# Swapping residues in an antibody Fv against bacterial Archease

Target, bacterial Archease: MYRFLEHTADFKIQVIADSLEDLFKESVLALNEFLNPTLGGKTKEEEITLTSENLELLYIDFLSQILTKVYIEKMIFEAVDIKLDLEKNFLTAKLKGIEFKKITKDIKAVTYHQIKIENINGKYLGEFIIDV

Starting Fv: VH: EVQLQQSGAELVRPGASVKLSCTASGFDIDDSYIHWVKQRPEQGLEWIGRIETEFGDTRYAPKFQDKATITADTSSNTAYLQLSSLTSEDTAVYYCTRSEYVRPRILFYWGQGTTLTVSS VL: DIQMTQTTSSLSASLGDRVTISCRASQDVGHHLNWYQQKPDGTVKLLIYYRDKLHSGVPSRFSGSGSGTDYSLTISNLEQEDIATYFCQQSGLSPYTFGGGTKLEIK

This is the structural model for those sequences.
């Protein structure tokens, strides 16, 4: 006998920043805090580039690539520098990674559900949902 | 042991410049954000700014944008705060602080403070 | 700028007391609220970060709480070594502003 039950383990993350670049950086910090790492080991510098069809997709694609790198490389990353070209929906990010010994919470995905970036009185508000 | 050792007390005249130093031991400064904080009795604690020491990226509070310059020399494991066009308002204790890399705004470690006196 | 207000500038309590120090933000800073201890000799240490996380090596008699604009640091079972000035700080939006401090004295 099988049953399918409705279950949700989602968290909404809201981010406020003074610039779009800071919005992206701050969002990475939110992922890092959620994962709750114990750090230790080697450091590493990386550069990534991305393009997407629009800004909101670029935002989620960026966060998704960071999350993928965390699990593949077993490192926590911080975006030290971000350059955005909004005409091309293009991003370059300089990352600094630190090996982690463990994380205590998992993130399965950064979802495309209810993504939002708004400019309100010179501040940027970003919202996205993580599936845990 | 993680330590931040700051330079000694300074007595300077109005209109001069001063450069305060903060030397790290027990960690490499290039793995850190170094922040500077000003303390006056009447104004309490004020965040001046910070440097990401590997790439040299700086951020300043607007009040200090034209007053302060934060630099770092990773070869000497030392961060610096330069203050220009000194006035009596700059008389204070100045702290350097270090944050953990993934928590860049939490001031985990503090130096002992440097007293600056601006007197004619 | 986000203004941080500690309306009590000085507080006196007895050994073994439970002491609560208040901090109010001019706008919601969420969990981006930290507490620092400054000893009379000028030594500054982190106590609490992210509103309620105890820093390594800080005694468990210290705790943080709050939400929205109202935050508290609580010291249970007050000890002689707790004579200090306590500062809140928001770290959510630049510039990262501090409260004016609360000086704790023991009767």
């Amino acid at each position: 006998m099988y049953r399918f039950l409705e279950h949700t383990a989602d968290f909404k993350i809201q981010v406020i920043a003074d610039s779009l670049e800071d919005l992206f950086k701050e969002s990475v910090l939110a992922l890092n805090e959620f994962l709750n790492p114990t750090l230790g080991g080697k450091t590493k510098e990386e550069e990534i580039t991305l393009t997407s069809e629009n800004l909101e997709l670029l935002y989620i694609d960026f966060l998704s690539q960071i999350l993928t790198k965390v699990y593949i490389e077993k490192m926590i990353f911080e975006a030290v520098d971000i350059k955005l070209d909004l005409e091309k929906n293009f991003l370059t990010a300089k990352l600094k990674g630190i090996e982690f010994k463990k994380i205590t919470k998992d993130i399965k995905a950064v979802t495309y559900h209810q993504i939002k970036i708004e400019n309100i009185n010179g501040k940027y508000l970003g919202e996205f949902i993580i599936d845990v | 042991e993680v330590q931040l050792q700051q330079s000694g007390a300074e007595l300077v005249r109005p209109g001069a410049s001063v450069k305060l130093s903060c030397t790290a031991s027990g960690f490499d400064i290039d793995d850190s954000y170094i922040h500077w904080v000003k303390q006056r009795p009447e104004q309490g604690l004020e965040w001046i700014g910070r440097i990401e020491t590997e790439f040299g990226d700086t951020r300043y509070a607007p009040k200090f944008q034209d007053k302060a310059t934060i630099t770092a020399d990773t070869s000497s494991n030392t961060a610096y705060l330069q203050l220009s066009s000194l006035t009596s308002e700059d008389t204070a204790v100045y702290y350097c602080t270090r944050s953990e890399y993934v928590r860049p705004r939490i001031l985990f470690y503090w130096g002992q403070g440097t007293t600056l006196t601006v007197s004619s | 700028d986000i203004q941080m207000t500690q309306t009590t500038s000085s507080l006196s309590a007895s050994l073994g007391d439970r002491v609560t120090i208040s901090c109010r933000a001019s706008q919601d800073v969420g969990h981006h609220l930290n507490w620092y201890q400054q000893k009379p000799d000028g030594t500054v240490k982190l106590l609490i970060y992210y509103r309620d996380k105890l820093h390594s090596g800080v005694p468990s008699r210290f705790s943080g709480s709050g939400s929205g604009t109202d935050y508290s640091l609580t010291i249970s079972n007050l000890e002689q070594e707790d004579i200090a000035t306590y500062f809140c700080q928001q770290s959510g939006l630049s510039p990262y502003t501090f409260g004016g401090g609360t000086k704790l004295e023991i009767k």

Every structure and binding effect described here was computed, not measured.

## Mutant 1

H:Glu52Gly/H:Val102Gly/L:Tyr50Gly removed three side chains (H: and L: mark the Fv chains, numbered sequentially; unprefixed residues are the target's). H:Glu52 in CDR-H2 had rested on Val80, H:Val102 in CDR-H3 on Leu39 and Ile76, and L:Tyr50 in CDR-L2 on Glu33.

The predicted effect on affinity was beneficial, and this became the current lead. Position H:52 lost steady contact and L:Gly50 only grazed Glu33, but the H:Gly102 backbone hydrogen-bonded to Asn32 and Glu78. The Fv repositioned, bringing H:Glu100 to Leu39, H:Tyr101 to Val80 and H:Arg103 to the Pro37 backbone, while H:Asp30 and L:His31 lost hydrogen bonds. Less bulk probably let CDR-H3 settle closer.

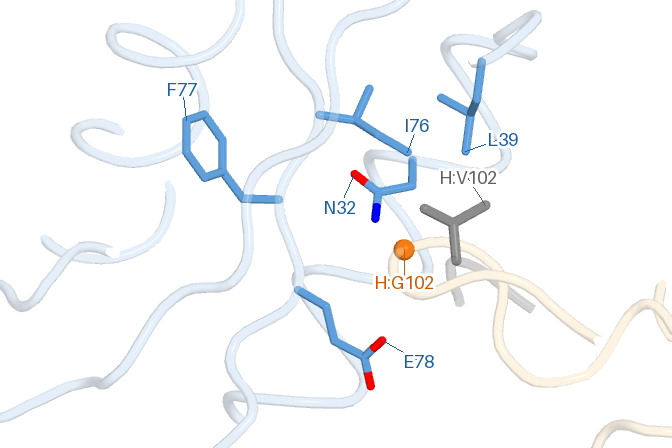
H:Val102Gly near Asn32, Leu39, Ile76 and Glu78, with the old side chain gray, the new residue orange and target residues blue. Dashes in these pictures mark polar contacts in a single prediction; the text goes by what most predictions agree on, which may be fewer bonds.

## Mutant 2

Next came H:Phe55Pro/H:Arg103His/L:Gly92Pro. H:Phe55 in CDR-H2 had covered Glu45, Val80 and Lys94, H:Arg103 had lain along Pro37 and Leu39, and L:Gly92 in CDR-L3 had brushed Glu26.

The model suggested far lower affinity than the current lead's, with no reliable binding arrangement. Losing the aromatic ring or constraining two loops with proline could have been responsible.

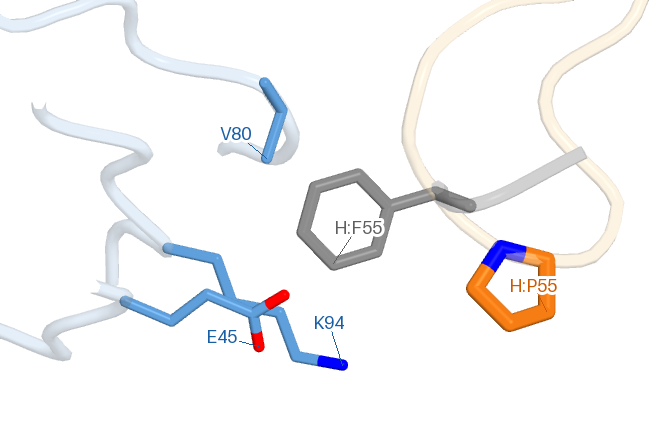
H:Phe55Pro beside Glu45, Val80 and Lys94.

## Mutant 3

In H:Asp31Glu/H:Tyr101Arg/L:His31Lys, the outgoing CDR-H1 aspartate had formed a salt bridge with Lys96, the tyrosine had touched Val80 and Lys96, and the CDR-L1 histidine had just reached Glu33.

In silico, affinity declined sharply, and the Fv could not be placed with confidence. Arginine plausibly suited the spot poorly, bringing positive charge beside Lys96 and removing a flat ring from Val80.

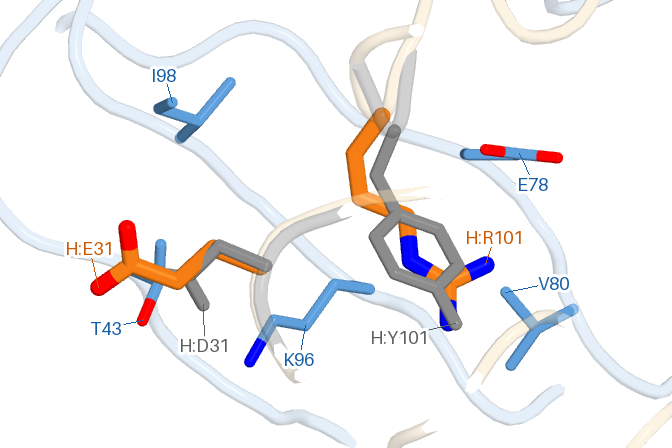
H:Tyr101Arg and H:Asp31Glu near Glu78, Val80, Lys96 and Ile98.

## Mutant 4

H:Tyr101Gly/L:Lys53Leu replaced the same tyrosine over Val80 and Lys96, plus a CDR-L2 lysine that had leaned on Asn36.

This binder was predicted to underperform the current lead by a wide margin, and gave no dependable complex. Glycine presumably left a gap where the ring had been, while leucine offered polar Asn36 no hydrogen-bonding partner.

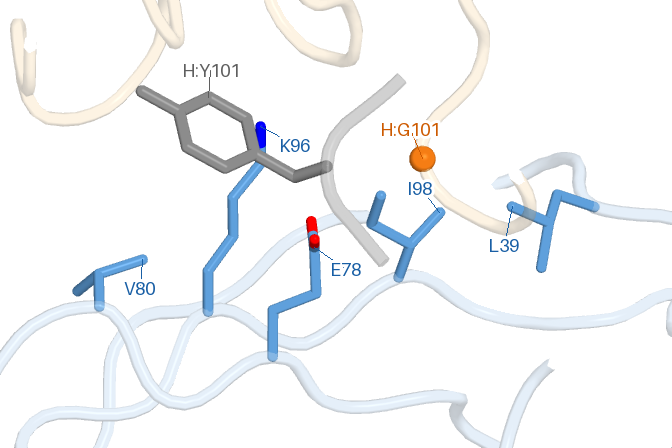
H:Tyr101Gly with Leu39, Glu78, Val80, Lys96 and Ile98.

## Mutant 5

H:Glu54Ile/H:Glu100Asp changed two acids. H:Glu54 in CDR-H2 had paired with Lys96 while sitting close to like-charged Glu45, and H:Glu100 had touched Leu39.

The computed effect on affinity was detrimental. H:Ile54 still touched Lys96 but could not form a salt bridge, and the shorter H:Asp100 lost steady contact. The Fv moved, restoring the L:His31 bond to Glu33 but breaking the H:Asp31 bridge to Lys96. Those losses apparently outweighed any relief from repulsion at Glu45.

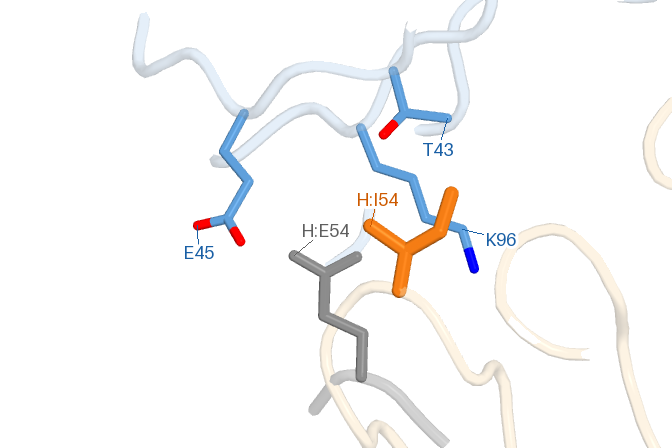
H:Glu54Ile beside Thr43, Glu45 and Lys96.

## Mutant 6

H:Pro104Met/L:His31Lys exchanged a CDR-H3 proline nestled against Leu29 and Glu78, and the histidine at the fringe of Glu33.

The model put affinity far below the current lead's and found no convincing pose. Proline may have held the loop in shape, but L:His31Lys also appeared in mutant 3 and could have contributed both times.

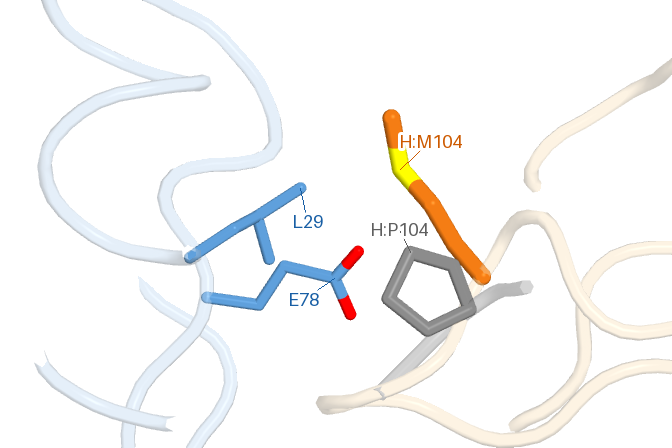
H:Pro104Met next to Leu29 and Glu78.

## Mutant 7

H:Gly102His/H:Pro104Gly altered the glycine whose backbone bonded to Asn32 and Glu78, along with the proline against Leu29 and Glu78.

In silico, affinity fell steeply, leaving no trustworthy arrangement to inspect. Histidine probably crowded a close backbone approach, while glycine at H:104 may have loosened the loop.

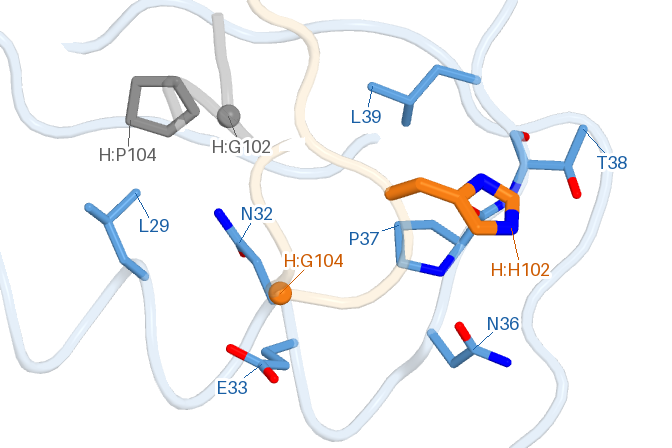
H:Gly102His/H:Pro104Gly laid onto the earlier design's pose, near Leu29, Asn32, Glu33, Pro37 and Leu39.

## Mutant 8

H:Phe55Tyr/H:Glu100Leu added a hydroxyl to the ring over Glu45, Val80 and Lys94, and replaced the acid touching Leu39.

This binder outperformed the current lead by a large predicted margin and took its place. H:Tyr55 stayed on Val80 and Lys94, while H:Leu100 met both Leu39 and Ile98. The H:Asp30 backbone bond to Lys96 returned and L:Tyr49 bonded to Asn36, although H:Asp31 lost its salt bridge. Giving a hydrophobic patch leucine instead of a charge was the likeliest benefit, but the swaps were not tested separately.

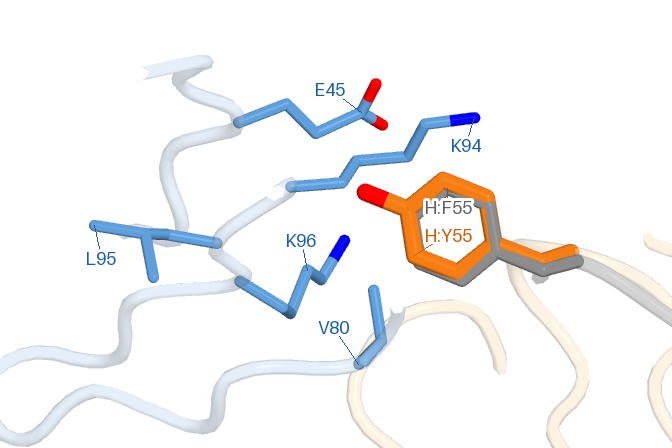
H:Phe55Tyr among Glu45, Val80, Lys94, Leu95 and Lys96.

## Mutant 9

H:Glu54Asp/L:Lys53Arg kept both charges. The glutamate had touched Glu45 and bridged to Lys96, and the lysine had rested against Asn36.

The expected effect on affinity was favorable, so both swaps were carried forward. H:Asp54 kept the salt bridge and no longer pressed against Glu45, though it remained nearby. H:Tyr55 gained a hydrogen bond to the Leu95 backbone. L:Arg53 formed a salt bridge with Glu33 and bonded to its backbone and to Asn36. Arginine's broad set of hydrogen-bond donors seemed to suit this polar patch despite nearby Lys105.

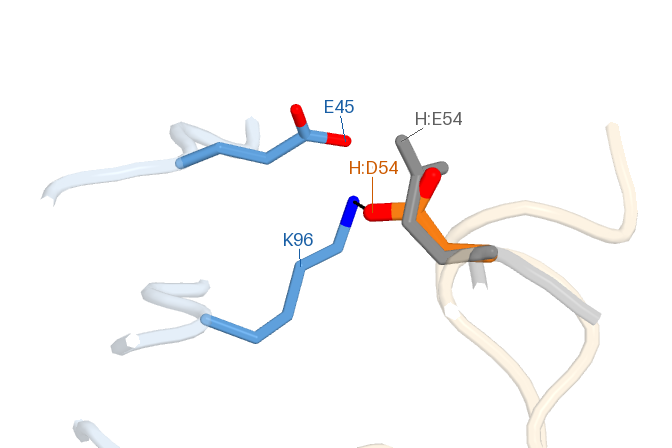
H:Glu54Asp with Glu45 and Lys96.

## Mutant 10

H:Tyr101Ile/H:Arg103Ile/H:Pro104Ser rewrote much of CDR-H3. The tyrosine had covered Val80 and Lys96, the arginine had engaged Glu33, Pro37 and Leu39, and the proline had touched Leu29 and Glu78.

The model suggested lower affinity than before. H:Ile101 retained only Lys96 and H:Ile103 only Leu39. H:Ser104 bonded to Glu78 but left Leu29, and H:Tyr33 lost its own bond to Glu78. Hydrogen bonds from L:Tyr49 and L:Arg53 also went, though L:His31 gained one. The new side chains probably covered too little surface.

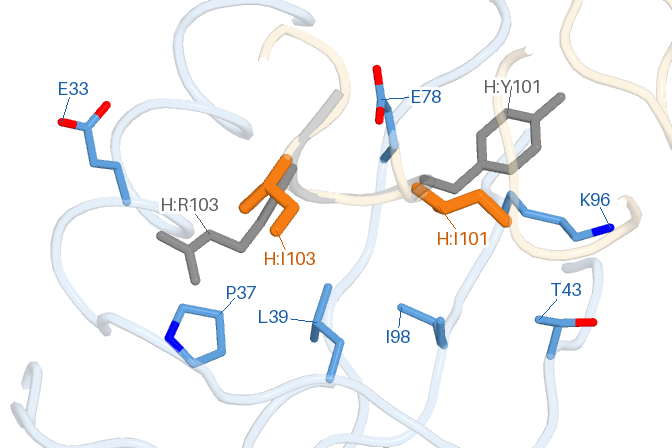
H:Tyr101Ile and H:Arg103Ile near Glu33, Pro37, Leu39, Glu78 and Lys96.

## Mutant 11

H:Tyr33His/L:Gly50Lys changed a CDR-H1 tyrosine that lay against Glu78 and hydrogen-bonded to it, plus the glycine grazing Glu33.

In silico, affinity improved, making this the current lead. H:His33 kept the bond with a smaller ring, H:Tyr101 gained contact with Glu78, and L:Lys50 formed a salt bridge with Glu33. L:Tyr49 lost its bond to Asn36, and L:Arg53 its bond to the Glu33 backbone. Lysine plausibly matched this acid better than either the original tyrosine or glycine.

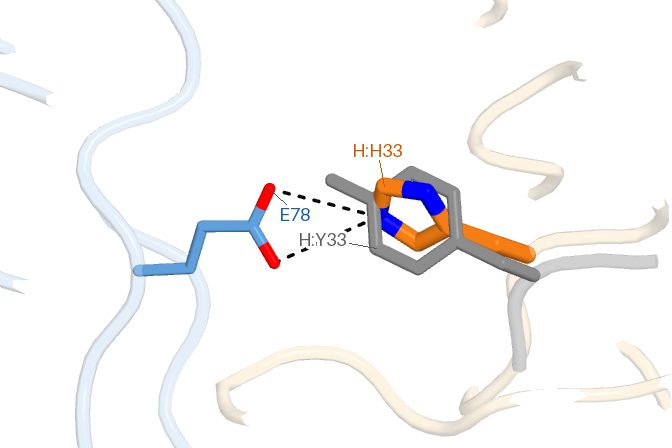
H:Tyr33His beside Glu78.

## Mutant 12

H:Asp30Thr/H:Gly52Trp replaced the CDR-H1 residue whose backbone bonded to Lys96, and a glycine with no lasting target contact.

This binder was computed to fall far short of the current lead. H:Trp52 touched Glu78, Ala79, Val80 and Lys96, but the Fv shifted. H:Thr30 scarcely reached Lys96, H:Asp54 stopped nestling against Glu45 and Lys96, and H:Tyr55 traded its Leu95 backbone bond for one to Glu45. Tryptophan seemed to act as a wedge, gaining contacts at its neighbors' expense.

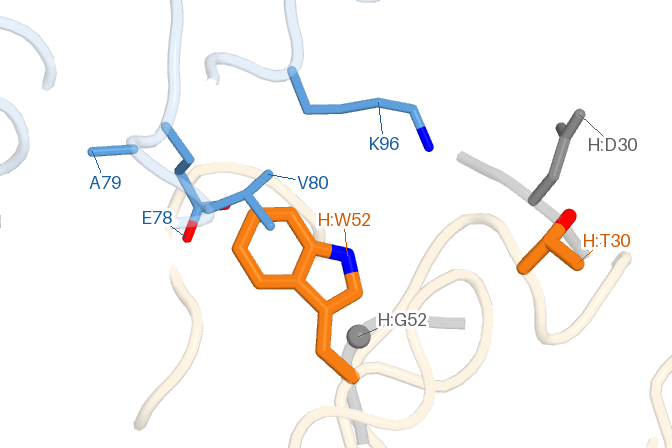
H:Gly52Trp and H:Asp30Thr with Glu78, Ala79, Val80 and Lys96.

## Mutant 13

H:Asp30Thr/H:Ser32Gly again replaced the aspartate at Lys96, now with a nearby serine that made no steady target contact.

The predicted effect on affinity was strongly detrimental. H:Thr30 kept the backbone bond and H:Gly32 stayed clear of the target, while H:Tyr55 slipped off Leu95 and H:Arg103 off Pro37. These small changes hardly explained the drop. Lost negative charge near Lys96 was one possibility, which would also implicate H:Asp30Thr in mutant 12.

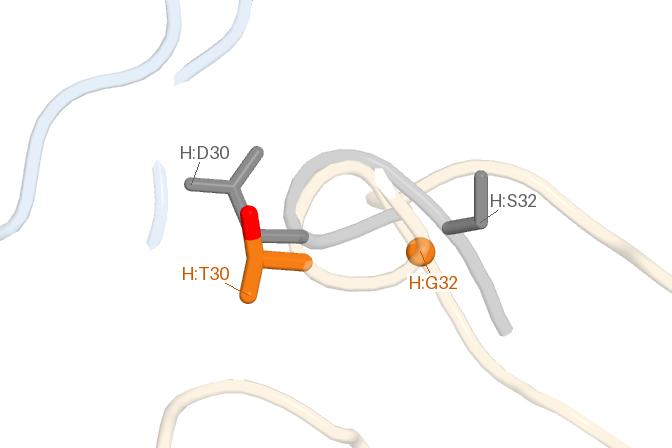
H:Asp30Thr and H:Ser32Gly, with no target residue close enough to draw.

## Mutant 14

H:Tyr55Phe/H:Arg103Phe installed two phenylalanines. The tyrosine had spanned Glu45, Val80 and Lys94 through Lys96, bonding to the Leu95 backbone. The arginine had touched Pro37 and Leu39, bonding to the Pro37 backbone.

The model left affinity about where it was, and the current lead stayed. Both hydrogen bonds disappeared, but H:Phe55 covered the same residues and H:Phe103 touched Asn32, Pro37 and Leu39. L:His31 bonded to Glu33 as L:Lys50 lost its bridge, and H:Leu100 left Leu39. Surface coverage seemed to matter more than the tyrosine hydroxyl or arginine charge, though gains may have masked losses.

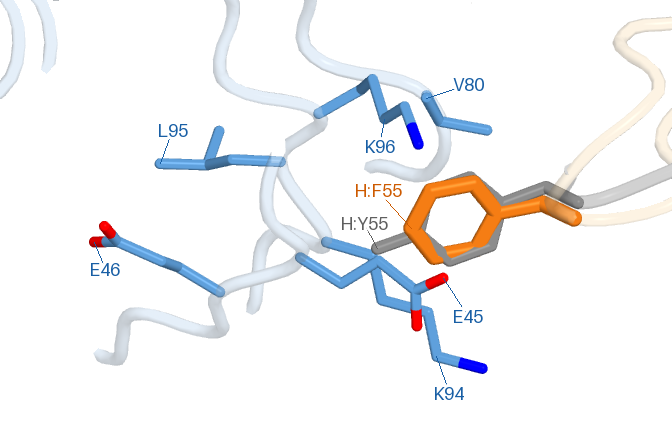
H:Tyr55Phe among Glu45, Val80, Lys94, Leu95 and Lys96.

## Mutant 15

H:Tyr101Phe/H:Arg103Trp changed the ring over Glu78, Val80 and Lys96, and the arginine along Pro37 and Leu39.

In silico, affinity dropped far below the current lead's. H:Phe101 left Val80 for Gly97 and Ile98, and H:Trp103 touched only Leu39. H:Gly102 lost its bond to Asn32, H:Leu100 left Leu39 and H:Tyr55 left Lys96, although L:His31 engaged Glu33. Tryptophan's bulk or the missing hydroxyl may have unseated CDR-H3.

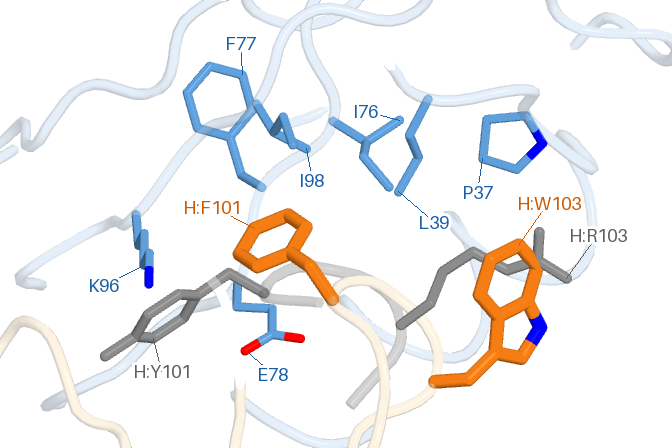
H:Tyr101Phe and H:Arg103Trp near Pro37, Leu39, Glu78, Lys96 and Ile98.

## The final design

Mutant 11 was the best overall, with a confidently modelled interface and far better predicted binding than the start. It carried H:Tyr33His/H:Glu52Gly/H:Glu54Asp/H:Phe55Tyr/H:Glu100Leu/H:Val102Gly/L:Tyr50Lys/L:Lys53Arg.

Final Fv: VH: EVQLQQSGAELVRPGASVKLSCTASGFDIDDSHIHWVKQRPEQGLEWIGRIGTDYGDTRYAPKFQDKATITADTSSNTAYLQLSSLTSEDTAVYYCTRSLYGRPRILFYWGQGTTLTVSS VL: DIQMTQTTSSLSASLGDRVTISCRASQDVGHHLNWYQQKPDGTVKLLIYKRDRLHSGVPSRFSGSGSGTDYSLTISNLEQEDIATYFCQQSGLSPYTFGGGTKLEIK

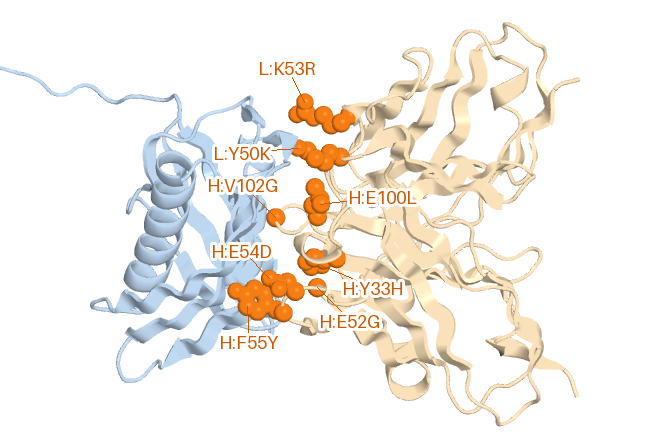
The final complex, with the target pale blue, the binder pale orange and side chains differing from the start as orange spheres.

## What this target wants

Because swaps always came in groups, each preference is an inference. The predictions favored a closely seated CDR-H3: hydrophobic H:Leu100 on Leu39 and Ile98, H:Tyr101 across Glu78, Val80 and Lys96, H:Gly102 offering its backbone to Asn32 and Glu78, and H:Pro104 against Leu29. At H:103, arginine or phenylalanine could cover Pro37 and Leu39.

Around that loop, they favored an aromatic at H:55, glycine at H:52, a hydrogen-bonding histidine at H:33, aspartates at H:30 and H:54 near Lys96, and basic residues at L:50 and L:53 facing Glu33 and Asn36. The salt bridges from H:Arg59 to Asp22 and H:Arg105 to Glu26 were present at both start and finish, but went untested.

The predictions argued against bulk at H:52 or H:102, tryptophan at H:103, proline at H:55 and removing the acids near Lys96. Every mutant that replaced H:Tyr101 or H:Pro104 was also predicted to bind more weakly.